An antibody approaching the response regulatory domain of FlbD, from Caulobacter vibrioides, faced a surface of mixed chemistry. Helices presented small alanines among bulkier nonpolar residues such as I88 and L104, a strand offered F95 and its backbone hydrogen-bonding groups, and the charges of K93, E94 and E103 lay alongside. The problem was to cover the nonpolar surface without stranding the polar groups. All structures, and all judgments of whether binding rose, fell or held, were computed rather than measured.

Target sequence: RLLVVGKLNGQLSVAVKMAMNAGAKVSHVETTEQATNALRAGQGADLLMVDYVLDIAGLIAANEAERMRVPVVACGVDADPMRAANAIKAGAKEFIPLPPDAELIAAVLAAVT

Starting antibody Fv, numbered sequentially along each chain: VH: QVQLQESGPGLVKPSETLSLTCTVSGGDIIFAIWSWIRQPPGKGLEWIGYIYLVVIRNYNPSLKSRVTISVDTSKKQFSLKLSSVTAADTAVYYCARTLSRLMASGFVIWGQGTMVTVSS VL: QSALTQPASVSGSPGQSITISCTGTSSDVGDSDGVSWYQQHPGKAPKFMIYDVSKRASGVSNRFSGSKSGNTASLTISGLQAEDEADYYCSSELKNDRIAFGGGTKLTVL

At the outset, heavy CDR-H2 lay along the target helix running through P81 and I88, while heavy F31 rested on target F95 and P97. CDR-H3 reached target K93, E94 and the helix bearing A107, and light K55 hydrogen-bonded to the backbone of target A110.

## Trial 1: light 32

According to the prediction, light S32->F made the binder about as good at holding the target as before. Neither serine nor phenylalanine kept a steady contact from this CDR-L1 position, so the added ring apparently had nothing to cover. The starting sequence remained the working design.

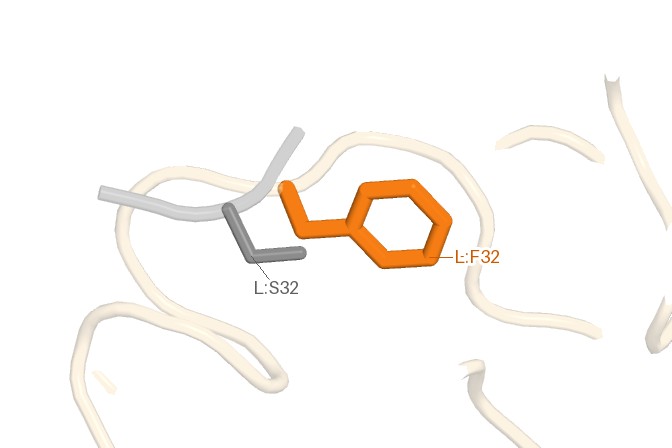
Light S32->F, with no target residue close enough to draw; close-ups show old side chains in gray, new ones in orange and target residues in blue. These views use one predicted model apiece and draw its polar contacts as dashes; the text counts only contacts that most of the models share.

## Trial 2: heavy 104

In the computational screen, heavy A104->G was predicted to strengthen binding, and it entered the working design. Neither residue at this CDR-H3 position steadily touched the target. Elsewhere, heavy Y52 lost its hydrogen bond to target E94, and heavy L102 left target A111. The contacts did not explain the gain, though glycine may have allowed the loop a more comfortable conformation.

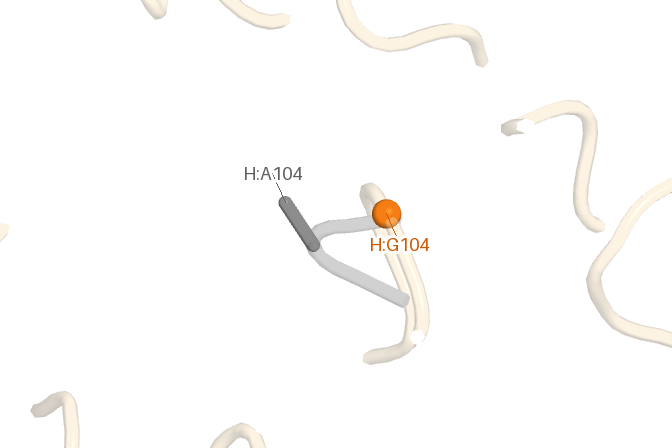
Heavy A104->G, with no target residue near enough to show.

## Trial 3: heavy 29

The next replacement was heavy I29->V, and the expected outcome for binding was essentially no change. This CDR-H1 residue had no lasting target contact with or without its extra carbon. Isoleucine was retained.

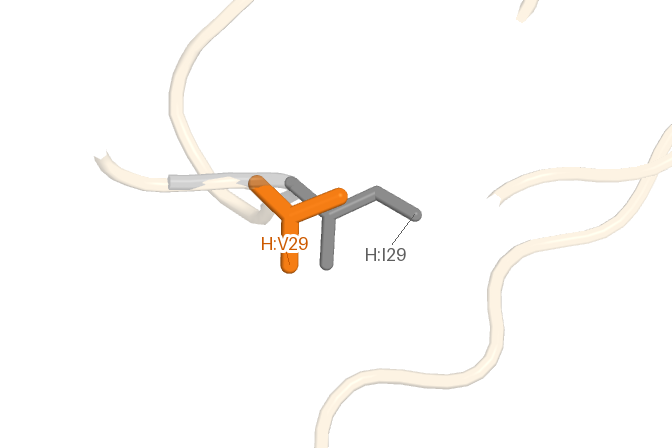
Heavy I29->V, with no target residue within drawing range.

## Trial 4: heavy 102

With heavy L102->R, the binder was predicted to be looser than the working design. The CDR-H3 leucine had packed against target K93, whereas arginine touched A111 instead. A positive charge was plausibly ill suited to a spot between a lysine and nonpolar side chains, and leucine stayed.

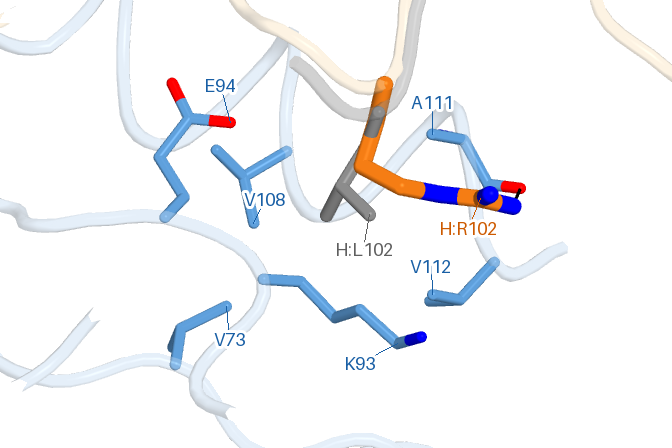
Heavy L102->R among target V73, K93, E94, V108 and A111.

## Trial 5: heavy 53

The heavy L53->F variant, built from the working design, was modelled as a far weaker binder and was set aside. In CDR-H2, leucine had nestled against target A84, A85 and I88; with phenylalanine, no reliable bound arrangement emerged. The broad, rigid ring probably fitted poorly where a branched side chain had lain close to the helix.

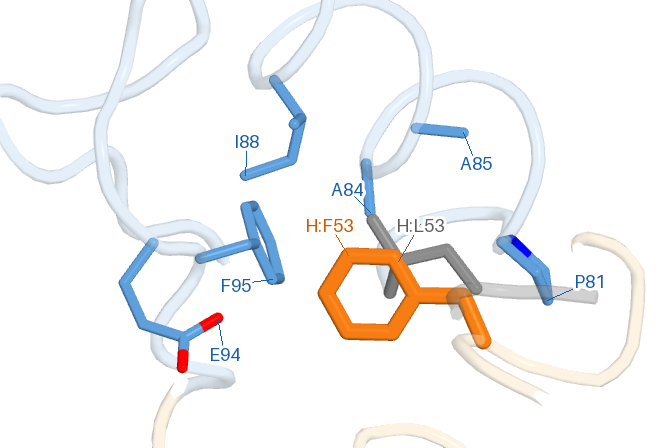
Heavy L53->F beside target A84, A85, I88 and F95.

## Trial 6: heavy 53 and 99

By the prediction, heavy L53->R together with heavy L99->Y left the binder much worse at holding the target. The leucines had covered target A84, A85 and I88 from CDR-H2 and E103 from CDR-H3, and the variant could not be placed with confidence. Arginine on a nonpolar patch was a likely liability, but the two effects could not be separated. Neither replacement was kept.

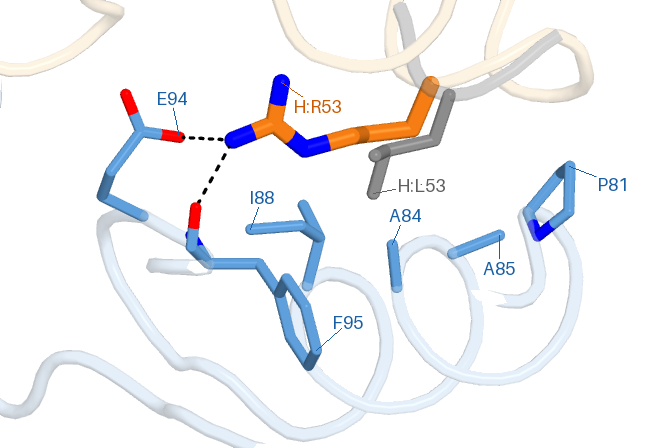
Heavy L53->R beside target A84, A85, I88 and F95.

## Trial 7: heavy 101

The screen predicted that heavy R101->N would weaken binding, so arginine stayed in CDR-H3. Asparagine preserved both the hydrogen bond to the target K93 backbone and the bond from its own backbone to E94, and heavy Y52 regained its bond to E94. What disappeared was arginine's packing against E94, suggesting that its long side chain, and perhaps its charge, supplied something hydrogen bonds alone did not.

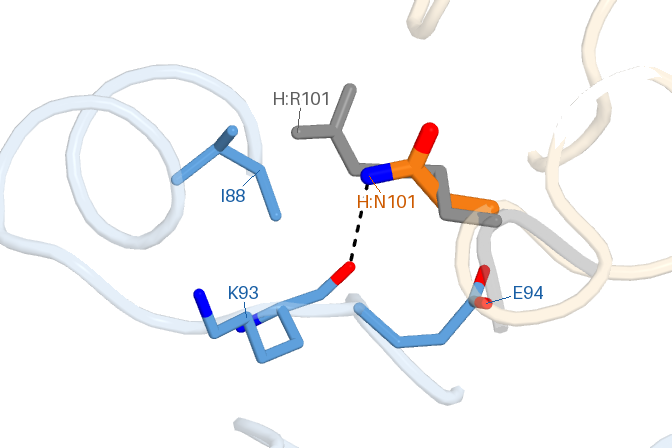
Heavy R101->N near target I88, K93 and E94.

## Trial 8: heavy 102

Heavy L102->E was introduced, and the computed outcome was a steep decline in binding. Leucine's contact with target K93 gave way to no credible complex, although glutamate might in principle have paired with that lysine. Since both charges had now fared worse than leucine, the position seemed to call for a nonpolar residue; repulsion from target E94 may have added to the cost. Leucine remained.

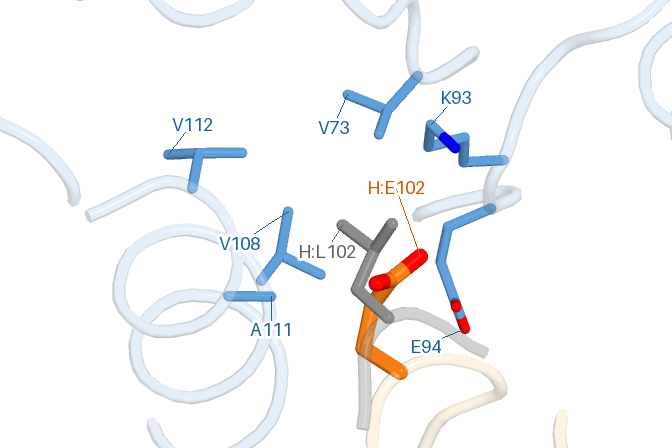
Heavy L102->E among target V73, K93, E94, V108 and A111.

## Trial 9: heavy 53

Carrying heavy L53->Y, the binder was expected to be far looser than the working design, which stood unchanged. The snug contact with target A84, A85 and I88 was replaced by an uncertain placement of the whole antibody. Tyrosine echoed phenylalanine, pointing to ring size and shape more than to the hydroxyl.

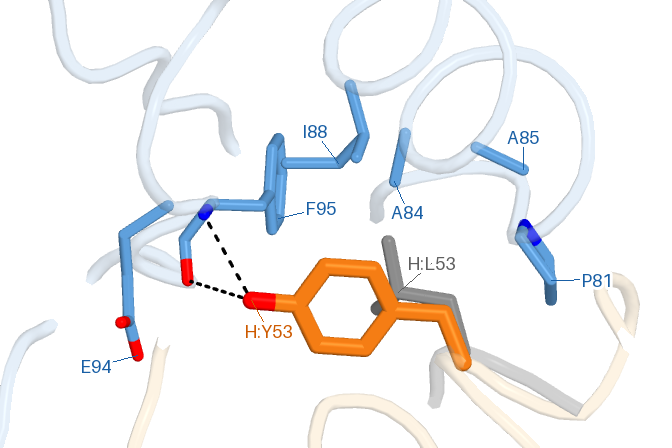
Heavy L53->Y beside target A84, A85, I88 and F95.

## Trial 10: heavy 100 and 101

A variant combining heavy S100->Y and heavy R101->E was predicted to be much the weaker binder and was dropped. Both original residues had hydrogen-bonded to target E94, and arginine also to the K93 backbone. No dependable model of the new complex was obtained. Tyrosine's bulk, a negative charge next to E94, or both could have been responsible.

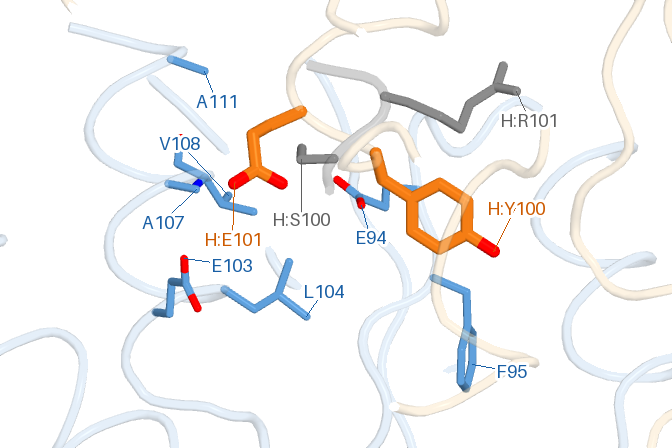
Heavy S100->Y and R101->E, laid onto the earlier design's pose, near target E94, F95, E103, L104 and A107.

## Trial 11: heavy 55

According to the prediction, heavy V55->S left the binder's hold about the same. The CDR-H2 valine had packed against target M82, while serine only grazed M82 and A85. That nonpolar contact therefore appeared to contribute little, though valine was retained.

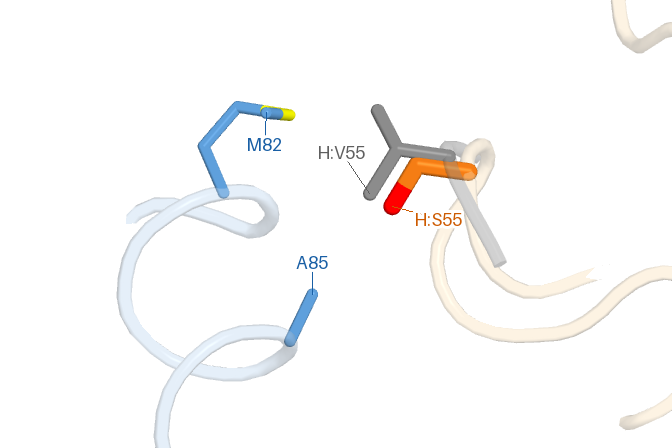
Heavy V55->S next to target M82 and A85.

## Trial 12: heavy 31 and light 55

In the screen, heavy F31->M with light K55->S was predicted to weaken binding greatly, and neither was adopted. The CDR-H1 phenylalanine had rested on target F95 and P97, and the CDR-L2 lysine had reached the A110 backbone. The variant found no convincing position on the target. Methionine lacked a flat ring and serine lacked reach, but which loss mattered was unresolved.

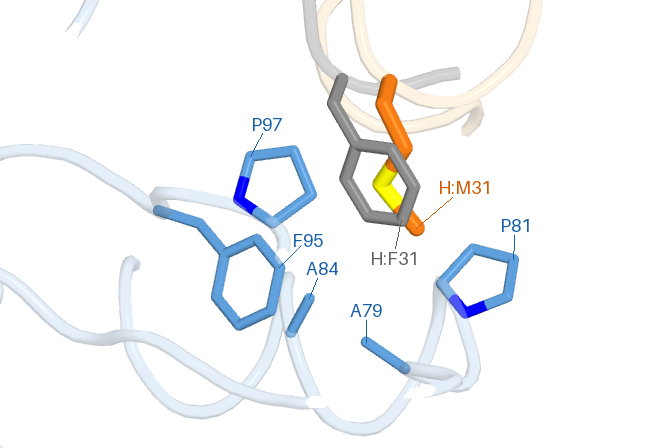
Heavy F31->M near target P81, A84, F95 and P97.

## Trial 13: heavy 100 and 103

Heavy S100->P and heavy M103->L were made together, and the predicted outcome for binding was an improvement. Both joined the working design. Proline gave up serine's hydrogen bond to target E94 but packed against E103, L104 and A107. Leucine settled on A107, which methionine had only brushed.

Between them, heavy L102 gained contacts with target L47 and A107 and a backbone hydrogen bond to E94. A stiffer CDR-H3 with fuller nonpolar coverage of the helix was a reasonable explanation, although neither replacement could be credited alone.

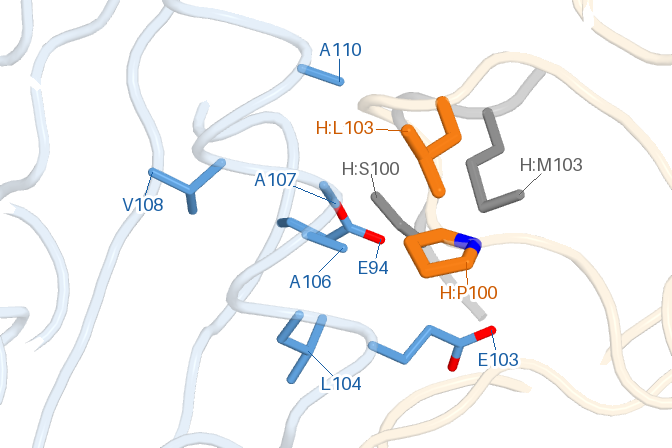
Heavy S100->P and M103->L with target E94, E103, L104, A107 and V108.

## Trial 14: heavy 31 and 97

With heavy F31->G and heavy R97->N, the modelled binder was far looser than the working design, and the pair was discarded. Phenylalanine had covered target F95 and P97, and arginine, at the base of CDR-H3, had formed a salt bridge with E103. With both ring and charge removed, no trustworthy complex remained, and either loss might have sufficed.

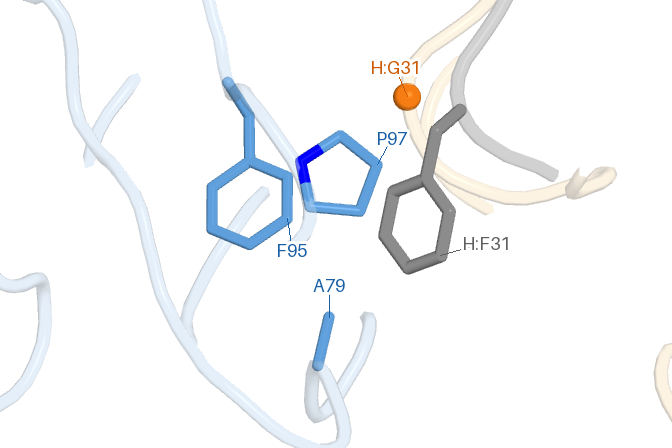
Heavy F31->G near target A79, F95 and P97.

## Trial 15: heavy 30 and 53

The variant bearing heavy I30->L and heavy L53->F was computed to be a much weaker binder and was not carried forward. I30 had touched target P81, and L53 by now reached F95 as well as A84, A85 and I88. The variant's binding geometry was unresolved. Phenylalanine had already caused a large drop alone, so little could be learned about position 30.

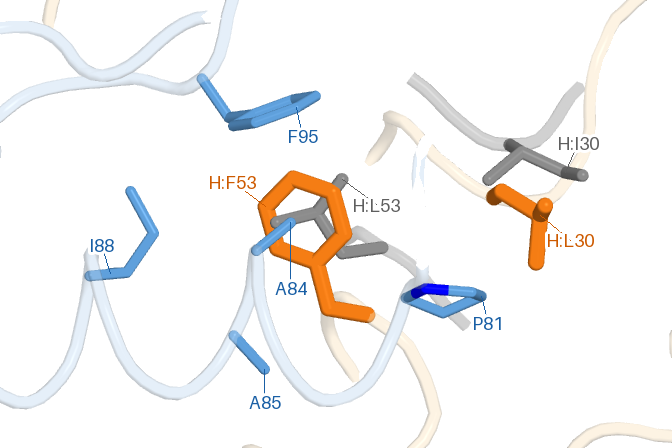
Heavy I30->L and L53->F with target P81, A84, A85, I88 and F95.

## Trial 16: heavy 97

By the prediction, heavy R97->T made the binder far worse at holding the target, so arginine stayed. Threonine was too short and uncharged to reproduce the salt bridge to target E103, and no confident placement was found. This single replacement implicated the arginine directly, although it may also have supported the loop's shape.

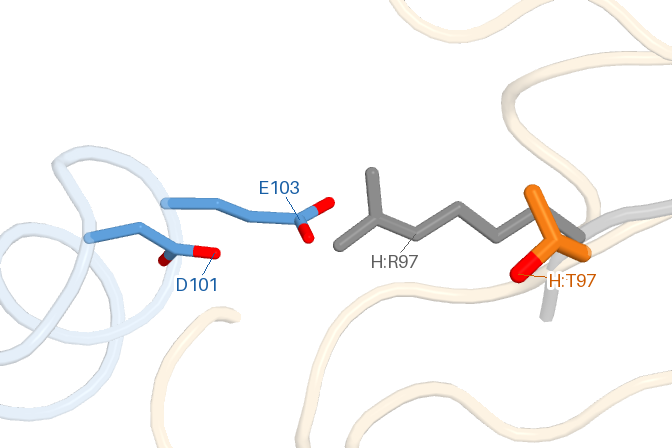
Heavy R97->T, laid onto the earlier design's pose, near target D101 and E103.

## What the predictions favored

The best design carried heavy A104->G, S100->P and M103->L. It was predicted to bind far better than the start, with moderate confidence in its modelled interface.

Final sequence: VH: QVQLQESGPGLVKPSETLSLTCTVSGGDIIFAIWSWIRQPPGKGLEWIGYIYLVVIRNYNPSLKSRVTISVDTSKKQFSLKLSSVTAADTAVYYCARTLPRLLGSGFVIWGQGTMVTVSS VL: QSALTQPASVSGSPGQSITISCTGTSSDVGDSDGVSWYQQHPGKAPKFMIYDVSKRASGVSNRFSGSKSGNTASLTISGLQAEDEADYYCSSELKNDRIAFGGGTKLTVL

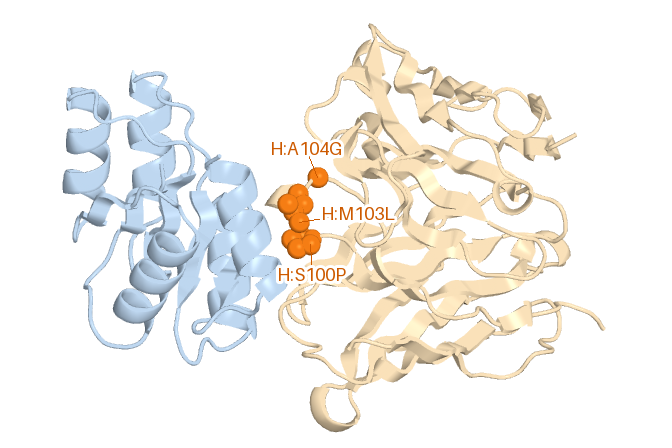
The final complex, with the target in pale blue, the binder in pale orange and side chains differing from the start as orange spheres.

The predictions favored an interface carried by the heavy chain. Branched, nonpolar L53 suited target A84, A85, I88 and F95, flanked by heavy I30, Y52, V54 and I56. Aromatic F31 covered target F95 and P97, although it was never varied alone. In CDR-H3, nonpolar L102 lay against target L47, V73, A107 and V108, the P100 and L103 pair covered the helix around A107, and glycine was preferred to alanine at 104. Long, positive side chains were favored at heavy 97, opposite target E103, and at heavy 101, beside E94.

The changes to avoid were aromatic rings at heavy 53, either charge at heavy 102, and short, neutral substitutes for those two arginines. The replacements tried at heavy 29, heavy 55 and light 32 made little predicted difference.